Mutating a Nanobody Against a Paenibacillus Enzyme

The target was a Paenibacillus enzyme of the catechol 2,3-dioxygenase-like lactoylglutathione lyase family, possibly a single domain of it. Its site combined strands bearing aromatic and charged side chains with the neighbouring loops. All structures and all gains or losses in binding were computed, and none was checked by experiment.

Target sequence: MNQMGSAAIVTSYIYIPVSDANRSGAWYAKHLGFQWNPELGQNIELRTTTGVWMFMRTDYPLPSAEDTARRPVFGLQVSDIQALHQSLQEQGQQVSAITEDEGGSIFVLTDPDGNQIEIWGGWPNLR

Starting nanobody: EVKLVESGGGLVQPGGSLRLSCAASGSTSSLMFMGWYRQTPGKQRDLVADISGGGFPGYGDSVKGRFTISRDNTKNTVYLQMNSLKPEDTAVYYCYGLSTDGTYYWGQGTQVTVSS

Predicted complex (target, then binder):
Amino acid sequence: MNQMGSAAIVTSYIYIPVSDANRSGAWYAKHLGFQWNPELGQNIELRTTTGVWMFMRTDYPLPSAEDTARRPVFGLQVSDIQALHQSLQEQGQQVSAITEDEGGSIFVLTDPDGNQIEIWGGWPNLR
Amino acid sequence: EVKLVESGGGLVQPGGSLRLSCAASGSTSSLMFMGWYRQTPGKQRDLVADISGGGFPGYGDSVKGRFTISRDNTKNTVYLQMNSLKPEDTAVYYCYGLSTDGTYYWGQGTQVTVSS
Repeated sequence: MNQMGSAAIVTSYIYIPVSDANRSGAWYAKHLGFQWNPELGQNIELRTTTGVWMFMRTDYPLPSAEDTARRPVFGLQVSDIQALHQSLQEQGQQVSAITEDEGGSIFVLTDPDGNQIEIWGGWPNLR
Repeated sequence: EVKLVESGGGLVQPGGSLRLSCAASGSTSSLMFMGWYRQTPGKQRDLVADISGGGFPGYGDSVKGRFTISRDNTKNTVYLQMNSLKPEDTAVYYCYGLSTDGTYYWGQGTQVTVSS
């Protein structure tokens, strides 16, 4: 009897496991421009530049290197993937090589706790 | 438009227990999270515990296993059960609420003192 066509999503948020919300909050703010309030100790609330909420959880299991099913936990489309990759690499951050195909350029960024983030440059103009 | 009122603080000996309450009123349907921060003089407020609108709790490392946050939706009230209290838990405890627009709401604070 329910119709889903009229239902609206009010907001969205994701959880991300971290070992220390201060360290990770500062990391996401510095490297990806996320909003984070450093005036509140262990503040868990992050917001992307496009308004997506992310909540850091210190009681969730951290990613394990032994987890062969480990995949990116979220993705970001960025306007200049080459510049971001170079900046992260120069700052010693854990990035994969950029790979390119018909779907565009991507690389994987790893945060301080091993969470993988897909960084995507958007759809290319192919010839 | 959210008002938060804490109660339940006090003086307790090490190893004792207290239960804090935070009653919410106003536009409470906008709250994504509620929880507790604590503050000692000269320091920033530090997260103690939080609970999502869906009832999923989180805890700071120093209180895991000792504190339990819970929610009573029929009373719009969040509780913090504090067991095995230590002198290091002495602080002013603030209830907070985070709304969907990013606004923080704070209670007035309630003093918890753990001393022999």

Numbering runs sequentially along each chain rather than following an antibody scheme. Initially, the nanobody's CDR1 and CDR3 loops covered the target's Trp53 and Phe55, while its framework held the target loop from Pro38 to Asn43. Nanobody Asp50 formed a salt bridge with target Arg57. Each trial mutated the nanobody and was compared with the baseline, the best design up to that point.

1. Tyr96 to Leu and Ser99 to Ile, both in CDR3, ranked far worse, and the baseline stayed. Tyr96 had hydrogen-bonded to target Glu45, which leucine cannot do, whereas Ser99 had only grazed target Trp53. The mutant could not be placed reliably, so its contacts were unknown.

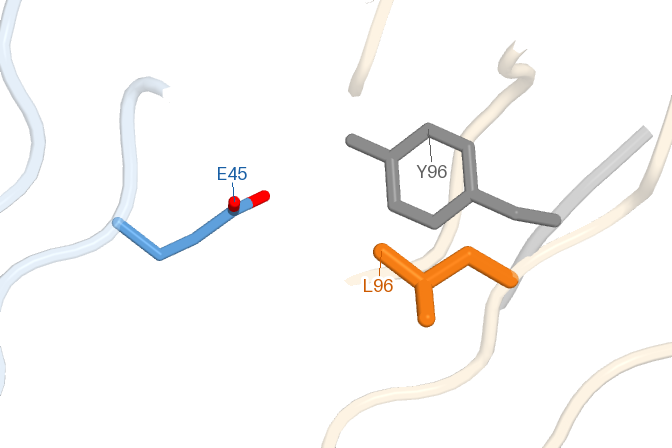
Tyr96 to Leu near target Glu45, with the old side chain gray, the new one orange and target residues blue. Each close-up shows one of several predicted models, with close polar atoms joined by dashes; only those that persist from model to model count as bonds in the text.

2. Phe33 to Arg in CDR1 and Tyr104 to Arg in CDR3 were expected to enhance affinity, and became the baseline. Arg104 replaced hydrogen bonds to target Asn43 and Glu45 with a salt bridge to Glu45. Arg33 kept the packing on target Ile44 and Phe55, but lost Tyr15 and put a positive charge near the target's Arg57. The salt bridge was the likelier benefit, though neither mutation was tested alone.

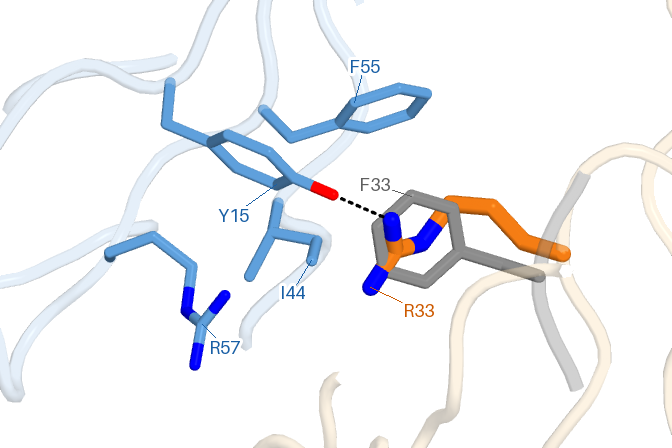
Phe33 to Arg beside target Tyr15, Ile44, Phe55 and Arg57.

3. With Arg33 to Leu in CDR1 and Ser52 to Val in CDR2, the modelled interaction became stronger, and both were carried forward. Leu33 removed the like-charge pairing and packed against target Ile44, Glu45 and Phe55. Ser52 had scarcely reached target Tyr15, but valine nestled against Tyr13, Tyr15 and Phe55. Compact nonpolar groups apparently suited this aromatic surface.

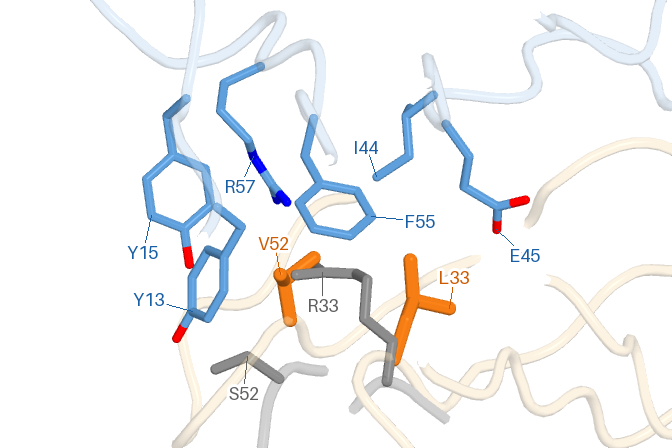
Arg33 to Leu and Ser52 to Val among target Tyr13, Tyr15, Ile44, Glu45, Phe55 and Arg57.

4. Phe56 to Met and Gly58 to Ile, in CDR2, left the ranking about level and were not kept. Both positions had been marginal. Ile58 now packed on target Ile44 and Arg57, and the Met56 backbone hydrogen-bonded to Arg57. However, nanobody Asp50 lost its salt bridge and lay near the like-charged target Glu45, perhaps cancelling the gains.

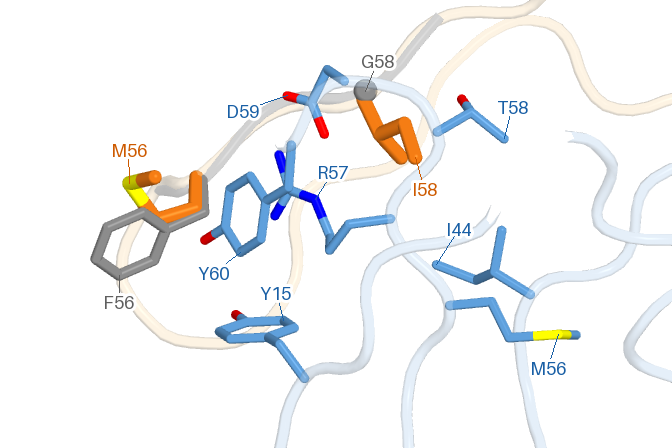
Phe56 to Met and Gly58 to Ile near target Tyr15, Ile44, Arg57 and Tyr60.

5. Tyr96 to Leu and Ser99 to Thr were predicted to destabilize the complex greatly, so the baseline stood. Leu96 gave up the hydrogen bond and packing with target Glu45, and nanobody Tyr37 lost its bond to target Asn43. Thr99 remained as peripheral as serine, which pointed to position 96 as the probable cause.

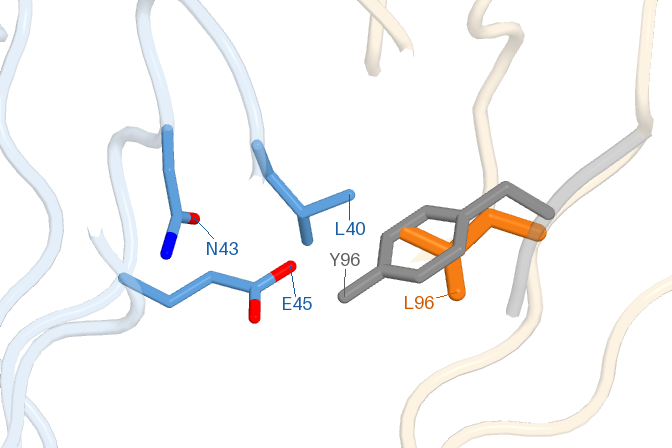
Tyr96 to Leu with target Leu40, Asn43 and Glu45.

6. For Gly58 to Phe in CDR2 and Leu98 to Tyr in CDR3, the predicted effect was strongly negative, and both were dropped. Leu98 had fitted against target Glu45, Trp53 and Phe55, where a larger ring might have been crowded. No dependable model emerged to test that idea.

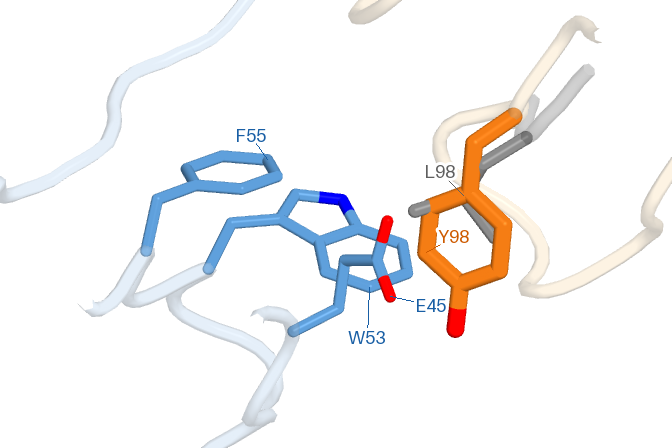
Leu98 to Tyr beside target Glu45, Trp53 and Phe55.

7. Gly58 to Glu in CDR2 and Gly102 to Tyr in CDR3 ranked far below the baseline and were discarded. The glycines had lightly brushed the target, the first at Arg57 and the second at Arg47 and Trp53. Glutamate might have paired with Arg57, but the mutant's placement was too uncertain for contacts to explain the loss.

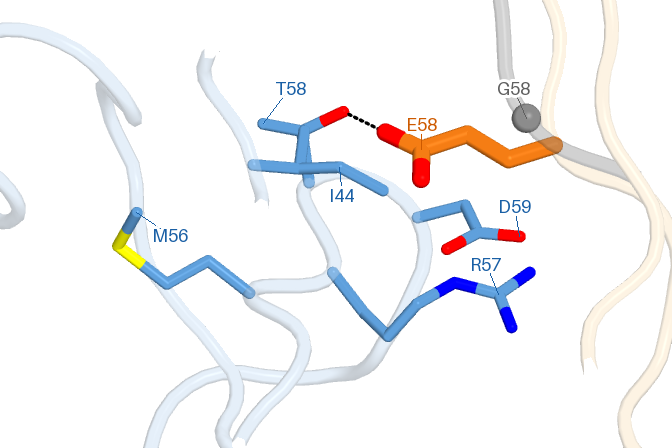
Gly58 to Glu near target Ile44, Arg57 and Asp59.

8. Gly102 to Pro and Arg104 to Phe, in CDR3, were expected to reduce affinity sharply and were not adopted. Phenylalanine could not preserve the salt bridge to target Glu45, and proline may have restricted the loop's backbone. Both reasons remained inferences, since the binding arrangement was unresolved.

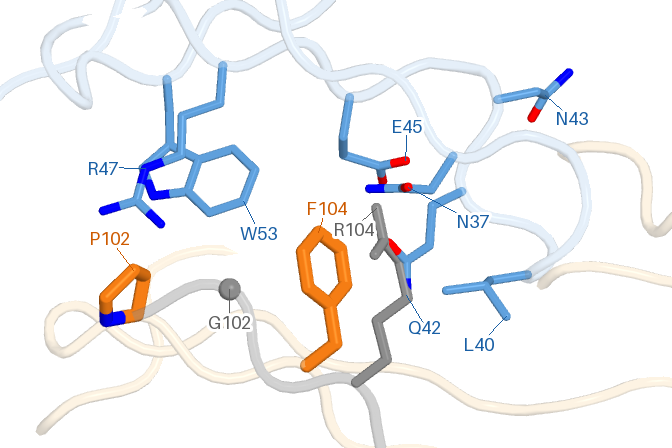
Gly102 to Pro and Arg104 to Phe near target Leu40, Asn43, Glu45, Arg47 and Trp53.

9. Tyr96 to Arg and Gly102 to Arg made the modelled interaction much weaker, leaving the baseline in place. No reliable complex was obtained. Arg96 removed the tyrosine that had engaged target Glu45, and Arg102 may have been repelled by target Arg47. Adding positive charge near Glu45 was evidently not sufficient.

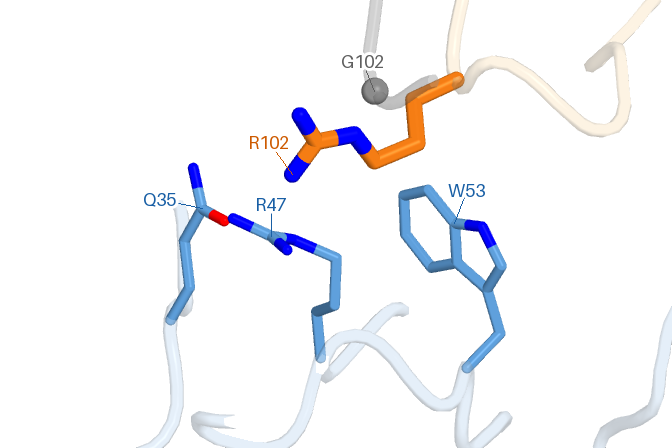
Gly102 to Arg near target Gln35, Arg47 and Trp53.

10. Pro57 to Asp in CDR2 and Tyr96 to Asn in CDR3 had a negative predicted effect and were set aside. Asp57 turned a faint contact into a backbone hydrogen bond with target Arg57. Asn96, although polar, made no lasting contact and was probably too short to reach target Glu45. Nanobody Leu98 also lost its packing on target Phe55.

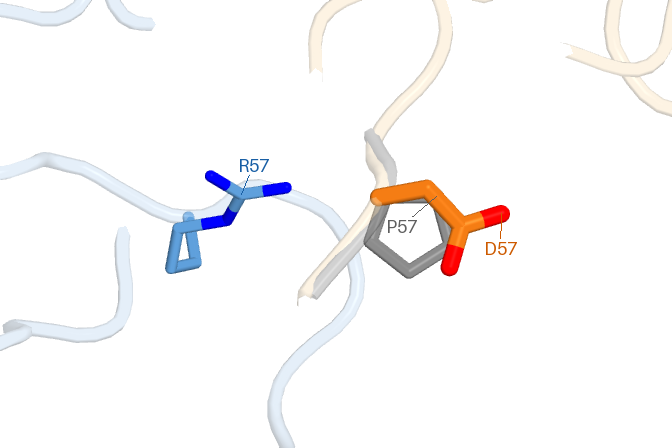
Pro57 to Asp beside target Arg57.

11. Phe56 to Val in CDR2 and Ser99 to Leu in CDR3 produced essentially no predicted change, and the baseline was retained. Like their predecessors, Val56 only skimmed target Arg57 and Leu99 only skimmed target Trp53. Both positions seemed to lie at the tolerant rim of the interface.

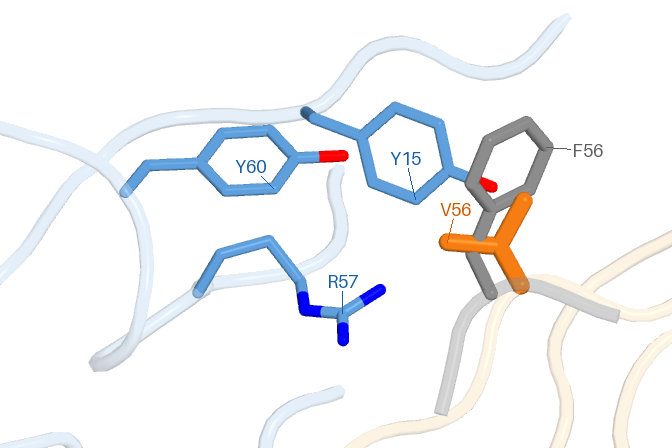
Phe56 to Val near target Tyr15, Arg57 and Tyr60.

12. Val52 to Ser in CDR2 and Leu98 to Ile in CDR3 ranked much worse and were rejected. Ser52 traded packing on the target's aromatic cluster for a hydrogen bond to Tyr15. Ile98, branched closer to the backbone than leucine, kept target Glu45 and Trp53 but missed Phe55. Nanobody Met32 and Leu33 also lost some packing, suggesting a general loosening.

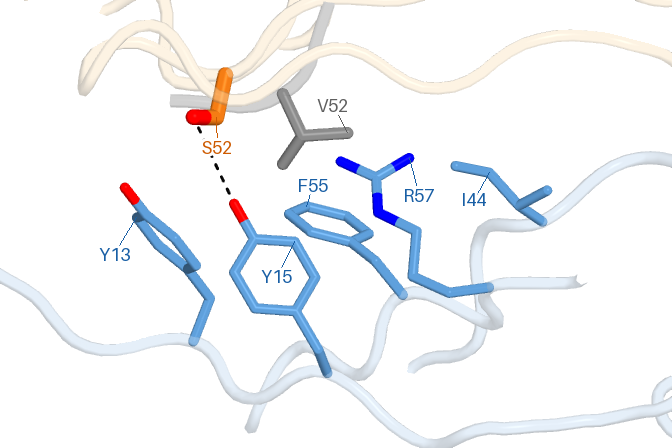
Val52 to Ser among target Tyr13, Tyr15, Ile44, Phe55 and Arg57.

13. Met32 to Lys and Leu33 to Phe, in CDR1, were predicted to destabilize the complex severely and went no further. Met32 had lain against target Tyr13, Trp53 and Phe55, whereas lysine found no steady partner, probably because its charge favored water. Phe33 kept target Phe55 but lost Ile44 and Glu45.

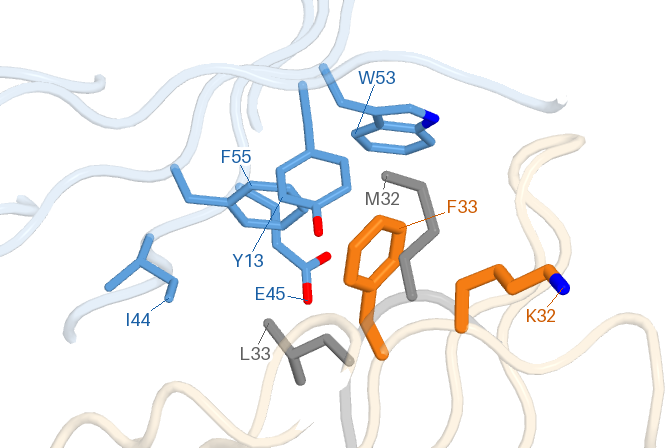
Met32 to Lys and Leu33 to Phe near target Tyr13, Ile44, Glu45, Trp53 and Phe55.

14. Met32 to Leu and Val52 to Ser weakened the modelled interaction, so the baseline held. Leu32 preserved methionine's packing on target Tyr13, Trp53 and Phe55, while Ser52 again offered only a hydrogen bond to target Tyr15. Losing the valine's packing was thus the more plausible cause.

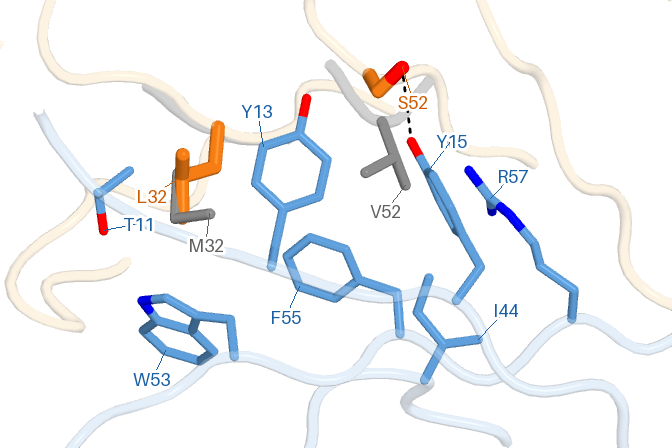
Met32 to Leu and Val52 to Ser beside target Tyr13, Tyr15, Trp53 and Phe55.

15. Leu98 to Tyr and Ser99 to Val had a large negative predicted effect and were not kept. As in trial 6, a design with Tyr98 could not be positioned with confidence. Because position 99 had accepted leucine in trial 11, suspicion fell on the bulky ring facing target Trp53 and Phe55.

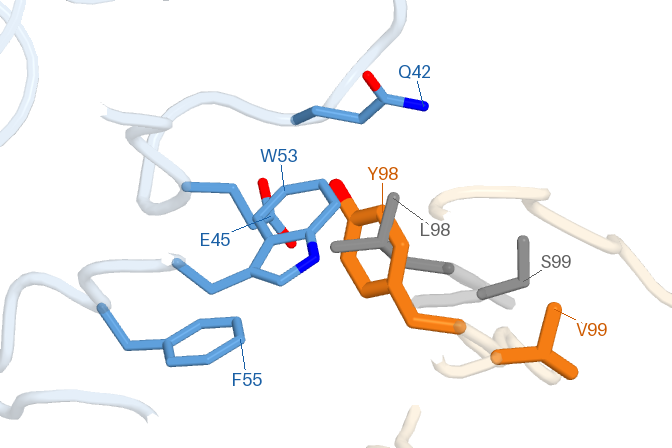
Leu98 to Tyr near target Gln42, Glu45, Trp53 and Phe55.

16. Val52 to Ser and Arg104 to Tyr were expected to reduce affinity, and the baseline remained. Tyr104 packed on target Leu40 and Glu45 and hydrogen-bonded to Asn43 and Glu45, but gave up the salt bridge. Ser52 again exchanged aromatic packing for a bond to target Tyr15, so the cost could not be assigned to either reversion alone.

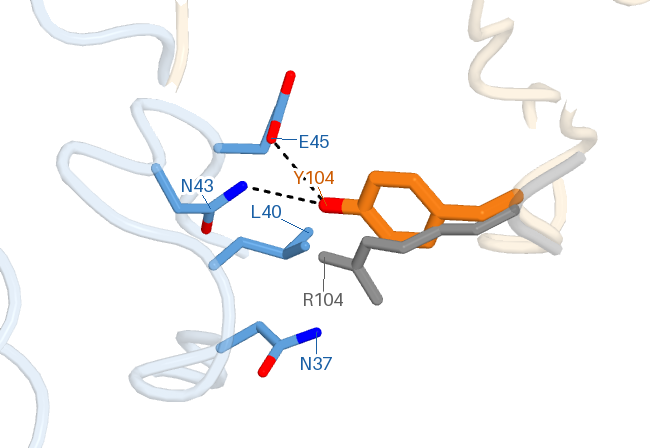
Arg104 to Tyr with target Asn37, Leu40, Asn43 and Glu45.

The best design came from trial 3 and differed from the start by Phe33 to Leu, Ser52 to Val and Tyr104 to Arg. It ranked far better than the starting nanobody, and its interface was predicted with confidence.

Final nanobody: EVKLVESGGGLVQPGGSLRLSCAASGSTSSLMLMGWYRQTPGKQRDLVADIVGGGFPGYGDSVKGRFTISRDNTKNTVYLQMNSLKPEDTAVYYCYGLSTDGTRYWGQGTQVTVSS

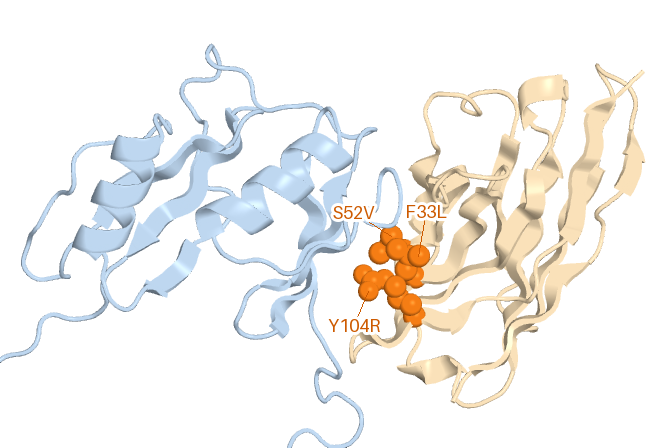
The final complex, with the target pale blue, the nanobody pale orange and side chains that differ from the start as orange spheres.

The predictions favored medium or small nonpolar side chains over the target's Tyr13, Tyr15, Ile44, Trp53 and Phe55, supplied by nanobody Met32, Leu33, Val52 and Leu98. Target Glu45 was best served by a hydrogen bond from Tyr96 together with a salt bridge from Arg104. Around this core, nanobody Asp50 paired with target Arg57, and framework residues Tyr37, Gln44, Arg45, Leu47 and Trp106 held the target's loop.

In the nanobody, the predictions argued against replacing Tyr96, Leu98 or Gly102, and against lysine at 32 or serine at 52, although each was tested only alongside another mutation. Changes at positions 56 and 99 brought no predicted gain.